A tryptophan, set on a helix among arginines, was the most distinctive residue of the site on this target, a bacterial DUF1819 family protein. The binder was a 79-residue miniprotein with two helices. Every structure and every verdict on binding below came from computation, and none from experiment.

Target sequence: MEITNDPIHDTSEKDQIPGEQVSGKPVNSVLKQAAKYRSTITSASLMVPESRTIARLLLKDGGSDWRNHIVVNNVLQIRSSRAALSIAQVLRARLRLMGPELLDMVISGTRDTATHACFAAAIKHSALLGDYLDLVLREKYRLFVPKLRPGDWSRYIDDCRARDPEMAVWAESTVLRLRWVVHDMLAEMGYIDSTRSLRLHSVRVVPDVLRYLENEQEHYVLKCITVCP

Starting binder: DDDDDEEELEMIQRMMKTIIKIIKMVEKELEKVEDELDDDDDDDDDELDEIADFLYGILNALFGMLMRLFAMYEEVKDQ

A model of the two together, with the target as the first chain:
Amino acid sequence: MEITNDPIHDTSEKDQIPGEQVSGKPVNSVLKQAAKYRSTITSASLMVPESRTIARLLLKDGGSDWRNHIVVNNVLQIRSSRAALSIAQVLRARLRLMGPELLDMVISGTRDTATHACFAAAIKHSALLGDYLDLVLREKYRLFVPKLRPGDWSRYIDDCRARDPEMAVWAESTVLRLRWVVHDMLAEMGYIDSTRSLRLHSVRVVPDVLRYLENEQEHYVLKCITVCP
Amino acid sequence: DDDDDEEELEMIQRMMKTIIKIIKMVEKELEKVEDELDDDDDDDDDELDEIADFLYGILNALFGMLMRLFAMYEEVKDQ
Repeated sequence: MEITNDPIHDTSEKDQIPGEQVSGKPVNSVLKQAAKYRSTITSASLMVPESRTIARLLLKDGGSDWRNHIVVNNVLQIRSSRAALSIAQVLRARLRLMGPELLDMVISGTRDTATHACFAAAIKHSALLGDYLDLVLREKYRLFVPKLRPGDWSRYIDDCRARDPEMAVWAESTVLRLRWVVHDMLAEMGYIDSTRSLRLHSVRVVPDVLRYLENEQEHYVLKCITVCP
Repeated sequence: DDDDDEEELEMIQRMMKTIIKIIKMVEKELEKVEDELDDDDDDDDDELDEIADFLYGILNALFGMLMRLFAMYEEVKDQ
């Protein structure tokens, strides 16, 4: 008997959509009001070599006993066990959302294929990342703007807060950490040439990753990762 | 020692707050420089480009420092 939705969450205080009246059942409102935009991406960038290791664990036996592999066997080769667990947890959270074909791309693919596969998983894990691509980068490309500006991130965060009433108010340190992690991912993918210059470049996503996303009907991820015209 | 750890955490937090303040100052200056570059004033474009490049470099270094401080904080906190 498992009760995973207890303790009592404060989401039940939130009303339904304004202007829409449901005389109904309280059955789903408590369970549905998690924030769209979360800060969970802060813990690690793509970390492709470590992601290859985590993907292997997931394919081998569903990732059973993964904490033992991280702590006792130190398979990520990170000195601090606490840091290794934190990183592993984030990478696992992204990669376990994806099917075995994409995990195999992470494990066995070229550097580009593995990087693009990890990025697809990161988008699926984080609407904060995905919507930055879809709403900010897409517009920059459409208008032929040559680079991101420092203020683009803070304006984006403000817009997210306006769109998502459940979004937490993050400390400035968290907002800056998120910016660094997101821009580092963009640089690894080639959307920007570096976290220093922020100059935008075209990215052509590897065909195997695109084919996977199409076949698995990952419409959101596909939309976000293909923002270059 | 727990007392030493808490003193170290507080020191790291103060360093992070200082770095964050400097980041925001650099970002504000960089936005001013970028606005000047957008105004099509040819007299200052080469100098403004050099200033922007320097500020972007400083900003990137500050973010590197901040990320290192985050890592140090997590490491000390979890001892």

That tryptophan was the target's W180. In the starting model, the binder's I20, I23, F63, L66, M67 and F70 lay along the target helix from S173 to W180. The binder's acidic residues met a spread of target charges: K147, R149 and R196 in loops, and R82, R177 and R179 in helices. Each candidate was made from, and compared with, the best design so far, called the working design.

## Candidate 1: M67F, E74Q

With M67F and E74Q, the binder ranked far lower than the start. Both positions were on its second helix, where M67 had rested against the target's R177 and W180, and E74 had formed a salt bridge with R177. Phenylalanine is more rigid than methionine, and glutamine lacks glutamate's charge. The complex could not be modelled reliably, leaving the role of each unknown.

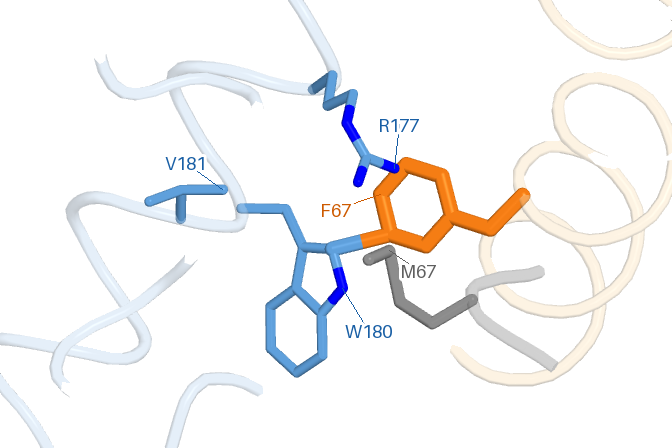
M67F near the target's R177, W180 and V181, with the old side chain gray, the new one orange and target residues blue. Only one of the repeated predictions is pictured each time, with dashes for its possible hydrogen bonds; a bond that most other predictions lack is treated as absent in the text.

## Candidate 2: E27Y, E34Q, F70W

E27Y, E34Q and F70W were together predicted to bind much worse. On the binder's first helix, E27 had paired with the target's R179 and E34 with K147, while on the second, F70 had leaned on S173 and R177. Removing these charges while enlarging the ring at 70 may have cost both attraction and fit, though no dependable pose emerged to show it.

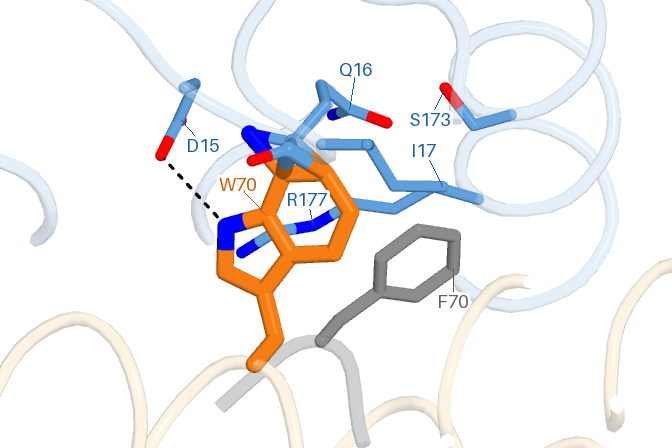
F70W beside target residues Q16, I17, S173 and R177.

## Candidate 3: I20S, E74Q

The predicted effect of I20S with E74Q was strongly negative. The binder's I20 had covered the target's S173 and L176, and a small, polar serine would offer that leucine little hydrophobic surface. E74Q again removed the charge facing R177. Either could have contributed to the uncertain placement of the binder.

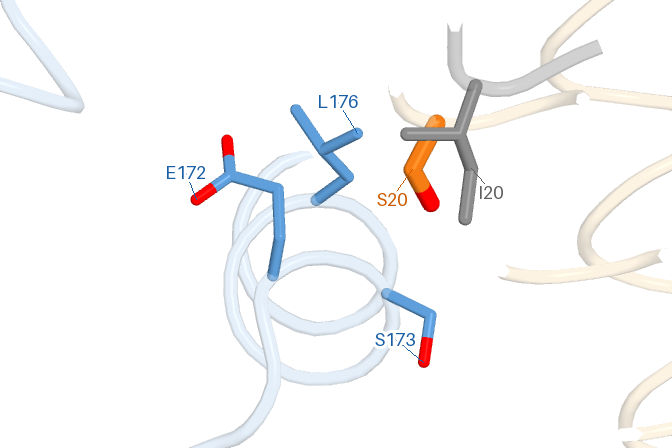
I20S with the target's E172, S173 and L176.

## Candidate 4: D49E, M67F

Pairing D49E with M67F gave a candidate that underperformed badly in silico, with no credible pose. D49, on the binder's second helix, had made no consistent contact with the target. That cast suspicion on the ring replacing M67 against the target's R177 and W180, but neither substitution had been tried alone.

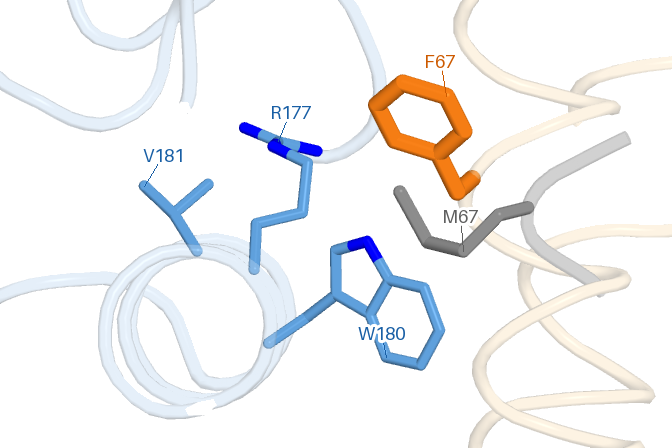
M67F shown against target residues R177, W180 and V181.

## Candidate 5: Y56E, F63W

Y56E and F63W sent the binder far down the ranking. Its Y56 had lain against the target's K147 and P150, and its F63 among L176, R179 and W180. Glutamate gave up a broad aromatic face, while tryptophan needed more room in a spot that was already occupied. These remained possible causes only, since the model could not settle on a complex.

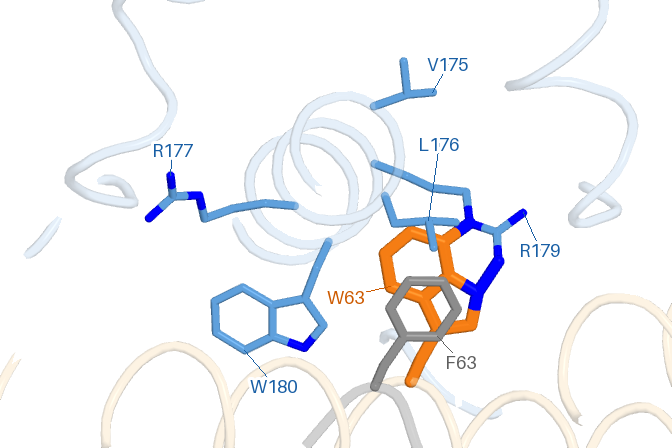
F63W amid the target's L176, R179 and W180.

## Candidate 6: F63W, G64F

The binder carrying F63W and G64F was predicted to bind far worse, and its position on the target was unresolved. Its G64, next to F63, had only grazed the target's W180. Adding bulk at both positions plausibly crowded that tryptophan and held the helices apart.

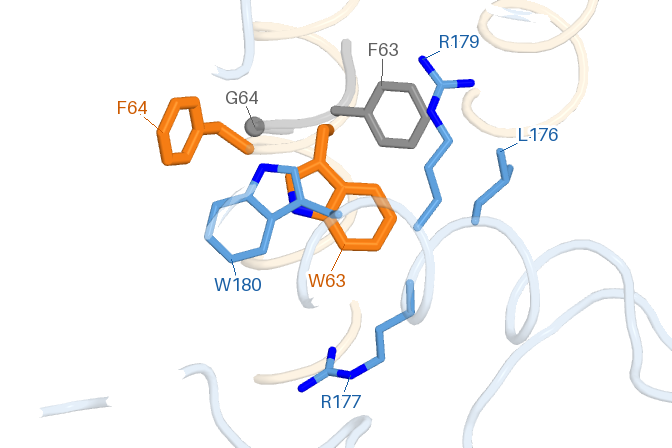
F63W and G64F near target residues L176, R177, R179 and W180.

## Candidate 7: D49E, F70A

D49E with F70A outperformed the start in silico. The binder's E49, like D49, had no lasting target contact. A70 kept the contact with the target's R177 but gave up S173, while the binder's N60 gained packing against W180, and L66 against R177. Removing the ring may have let the second helix settle more snugly, although the two substitutions were not separated. Both were carried into the new working design.

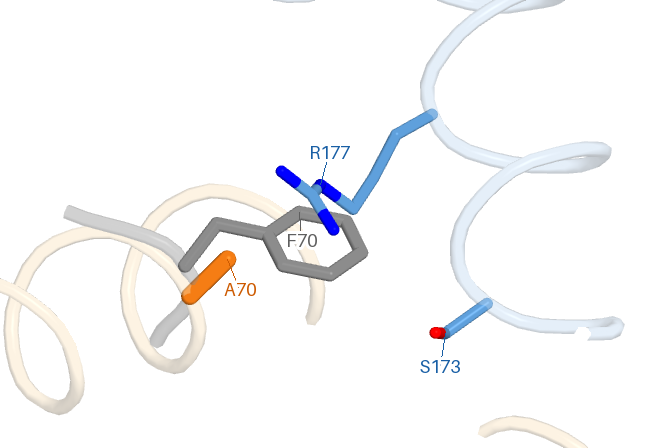
F70A beside the target's S173 and R177.

## Candidate 8: I20Q, N60Q, D78W

For I20Q, N60Q and D78W, the predicted effect was sharply negative, and no trustworthy complex resulted. The binder's I20 had packed against the target's E172, S173 and L176. Its N60 had hydrogen-bonded to T195 between W180 and R196, and its D78 had formed a salt bridge with R82. A hydrophobic contact, the reach of a hydrogen bond and a charge pair were thus all put at risk at once.

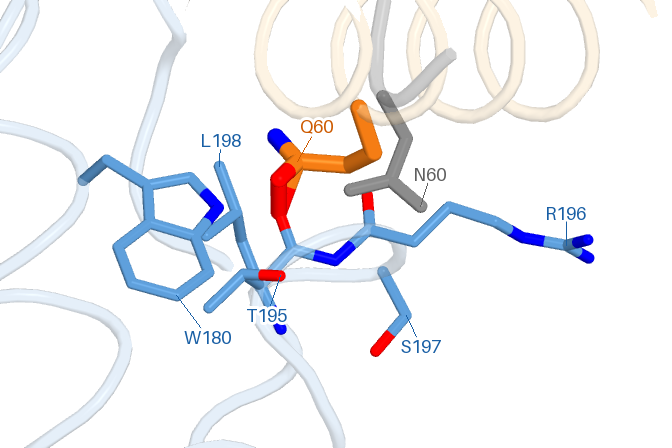
N60Q among target residues W180, T195 and R196.

## Candidate 9: E27D

E27D alone ranked far higher than the working design. Like the glutamate, the binder's D27 packed on the target's P150 and formed a salt bridge with R179. A shorter, less flexible acid might hold that pairing at a better spacing, but the contacts did not explain so large a gain. Indeed, the binder's N60 lost its packing on W180, and its K77 came near the like-charged R82. E27D joined the working design.

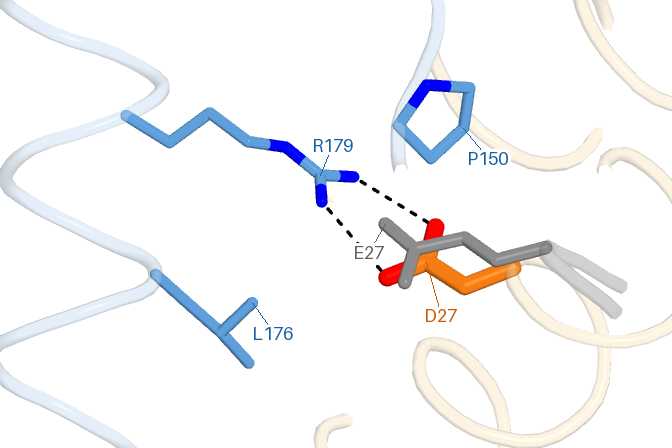
E27D with the target's P150, L176 and R179.

## Candidate 10: D27W, E31W, L66W

Introducing D27W, E31W and L66W made the binder underperform severely in silico. Its D27 had paired with the target's R179, and its E31 had both paired with R149 and hydrogen-bonded to the backbone of G151. L66 had merely brushed L176 and R177. Large neutral rings could not replace those salt bridges and may not have fitted, and the prediction offered no convincing arrangement.

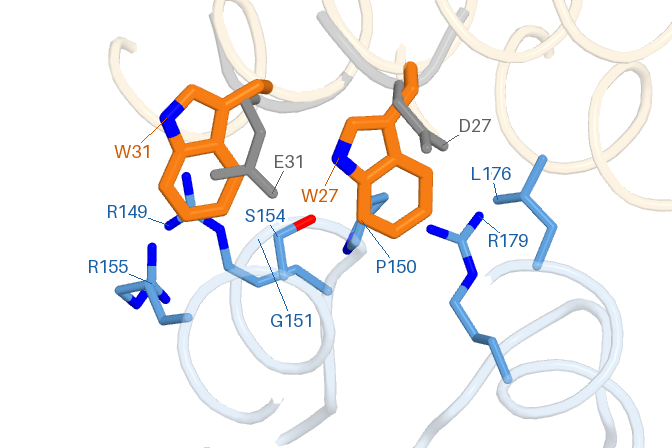
D27W and E31W near the target's R149, P150, G151 and R179, with the variant laid onto the earlier design's pose.

## Candidate 11: D35E

D35E left the ranking essentially unchanged. On the binder's first helix, D35 had formed a salt bridge with the target's R149, whereas E35 found no regular partner. The binder's E31 also lost its salt bridge and backbone hydrogen bond to R149, but E34 took up that arginine and Y56 gained contact with K147. Neighbouring acids appeared able to cover for one another here. The working design kept D35.

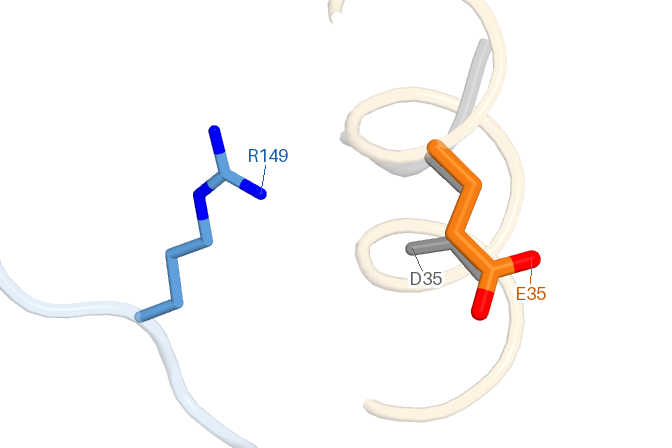
D35E and the target's R149.

## Candidate 12: E31I, L59D

Predicted binding was much worse with E31I and L59D, and the pose was too uncertain to read. Isoleucine could not reproduce the polar bonds from the binder's E31 to the target's R149 and G151. L59, on the second helix, had only skimmed P150 and R179, so an aspartate there may have done more harm to the binder's own packing than to the interface.

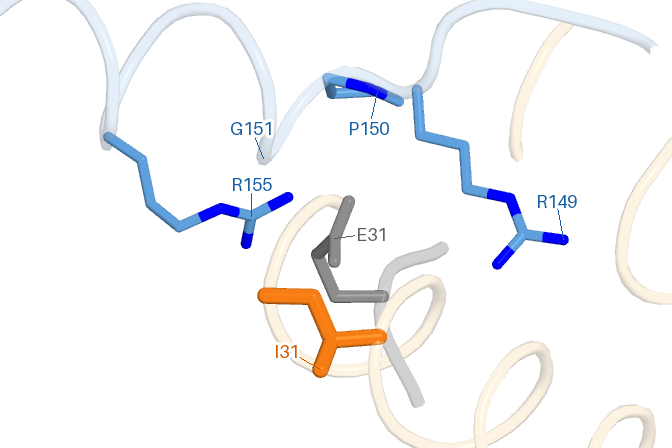
E31I beside target residues R149, P150, G151 and R155.

## Candidate 13: I20Y, Y56F

I20Y combined with Y56F ranked far below the working design. The binder's I20 had sat against the target's S173 and L176, and its Y56 now rested on P150 and L198. Y56F removed only a hydroxyl, so the larger tyrosine at 20 seemed the likelier problem. Without a reliable structure or separate variants, that stayed an inference.

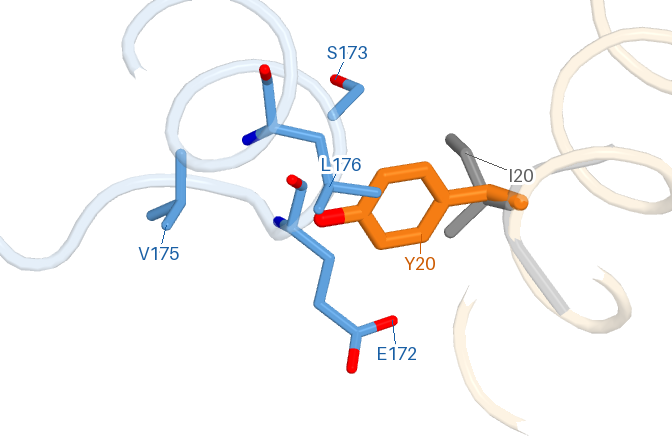
I20Y near the target's E172, S173 and L176, with the variant laid onto the earlier design's pose.

## Candidate 14: I20V, K77D

The predicted effect of I20V and K77D was neutral. The binder's V20 preserved the packing on the target's S173 and L176, consistent with a compact hydrophobic side chain suiting that spot. Near the end of the second helix, D77 turned a like-charge encounter with the target's R82 into a salt bridge, and Y56 also gained contact with K147. The apparently better charge match brought no net gain, and neither substitution was kept.

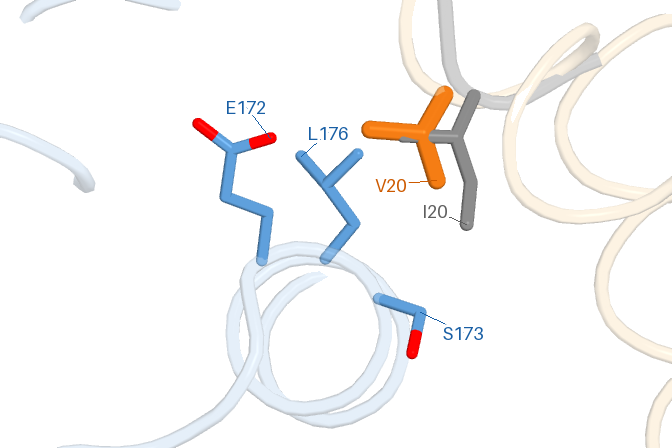
I20V against target residues E172, S173 and L176.

## Candidate 15: L30M, F63P

With L30M and F63P, the candidate fell far short of the working design in silico and could not be placed with any certainty. The binder's L30 had touched the target's P150, which methionine might also have managed. Proline at 63 was the more drastic change, removing the ring from L176, R179 and W180 and probably distorting the binder's second helix.

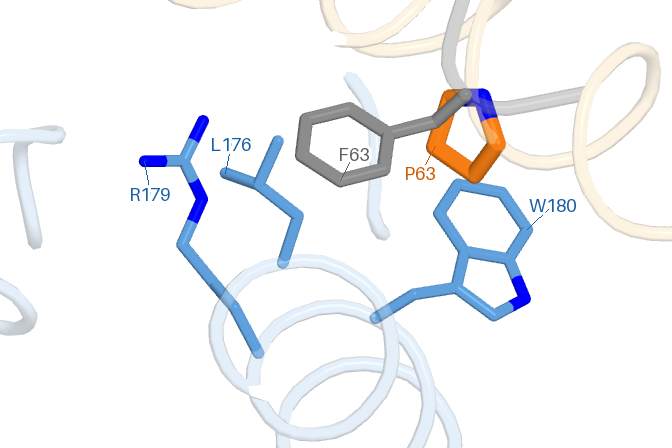
F63P by the target's L176, R179 and W180, with the variant laid onto the earlier design's pose.

## Candidate 16: K24Y, M67F, E75A

K24Y, M67F and E75A were together predicted to bind better. The binder's Y24 traded lysine's salt bridge with the target's E172 for a hydrogen bond, and added packing on L176. F67 kept R177 and W180 and also reached V181. A75 gave up a salt bridge with the target's R79 and only just met R82.

The pose shifted as well. The binder's L30 moved from the target's P150 to R196, its E34 paired with R196, and its E31 lost the hydrogen bonds involving the backbone. Broader hydrophobic coverage of the target helix may have helped, but no single substitution could be credited. M67F had appeared in two much poorer candidates, so its value seemed to depend on its surroundings. All three substitutions were carried forward.

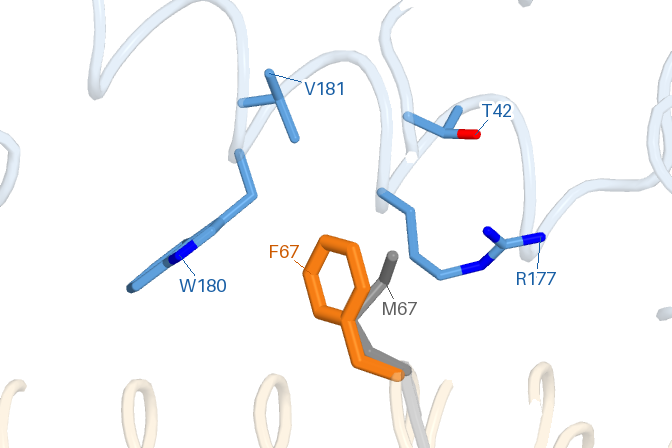
M67F with target residues T42, R177, W180 and V181, the old binder laid onto the new pose.

## Candidate 17: D4E, E74Q

D4E with E74Q ranked about level with the working design. Position 4, near the binder's N-terminus, made no stable target contact with either acid. The binder's E74 by now lay against the target's H9, no longer paired with R177, and Q74 lightly touched the target's T11, D15 and R82 as the pose moved. Having lost that salt bridge already might explain why the charge seemed dispensable here, though E74Q had featured in two steep drops earlier. Neither substitution was retained.

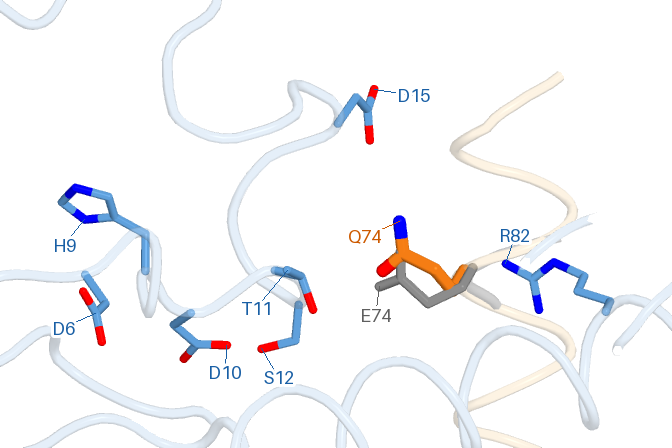
E74Q near the target's H9, T11, D15 and R82.

## Candidate 18: D40G

D40G made no appreciable difference to predicted binding. The position lay in the loop between the binder's helices, and neither aspartate nor glycine engaged the target consistently, which probably accounted for the tolerance. The working design stayed as it was.

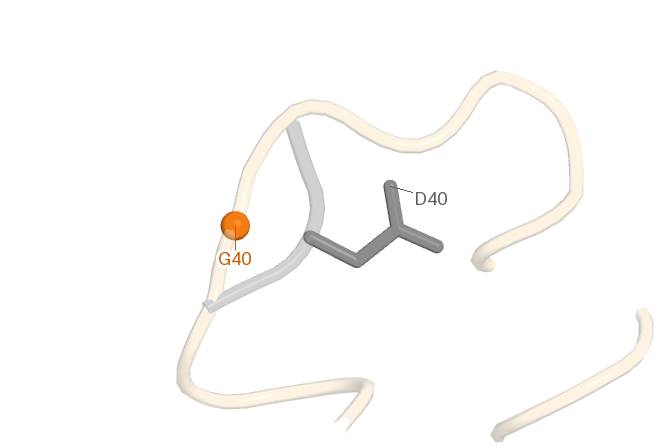
D40G in the binder's loop, with no target residue close enough to draw.

## What the predictions favored

The best design overall was candidate 16, carrying K24Y, E27D, D49E, M67F, F70A and E75A. It ranked far higher than the start, and its interface was predicted with confidence.

Final binder: DDDDDEEELEMIQRMMKTIIKIIYMVDKELEKVEDELDDDDDDDDDELEEIADFLYGILNALFGMLFRLAAMYEAVKDQ

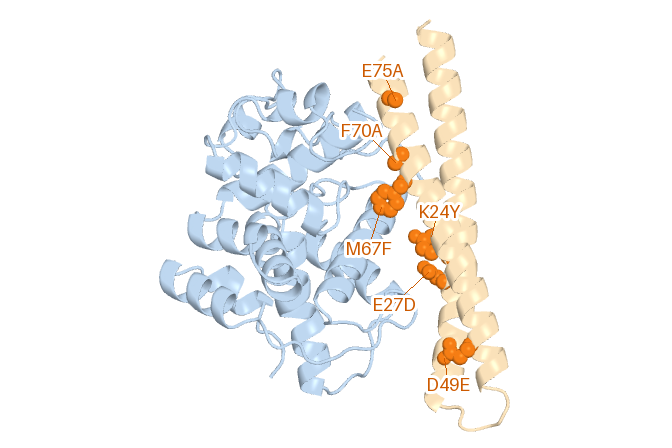
The whole final complex, with the target pale blue, the binder pale orange and the side chains that differ from the start as orange spheres.

The predictions favored hydrophobic coverage of the target helix around L176 and W180. The binder's I20, I23, Y24 and F63 covered L176, while its L59, N60, F63 and F67 surrounded W180. Position 20 suited isoleucine or valine, 63 phenylalanine, and 24 a tyrosine able to hydrogen-bond to the target's E172. Phenylalanine at 67 appeared in an improved candidate only alongside other changes, including the small alanine at 70 facing R177.

Around that patch, the models favored acids opposite the target's basic residues. Aspartate at binder position 27, paired with R179, was the only improvement traced to a single substitution. The binder's E31, D35 and D38 served the target's K147, R149 and R199. Its E34, E49 and D53 converged on R196, where Y56 also packed while hydrogen-bonding to T195, and its D78 met R82.

The changes to avoid, as far as combined substitutions could show, were polar or bulky residues at binder position 20, extra bulk at 63 and 64, proline at 63, and loss of the acids at 27 and 31. Conservative or peripheral changes at 4, 35, 40 and 77 offered no predicted gain.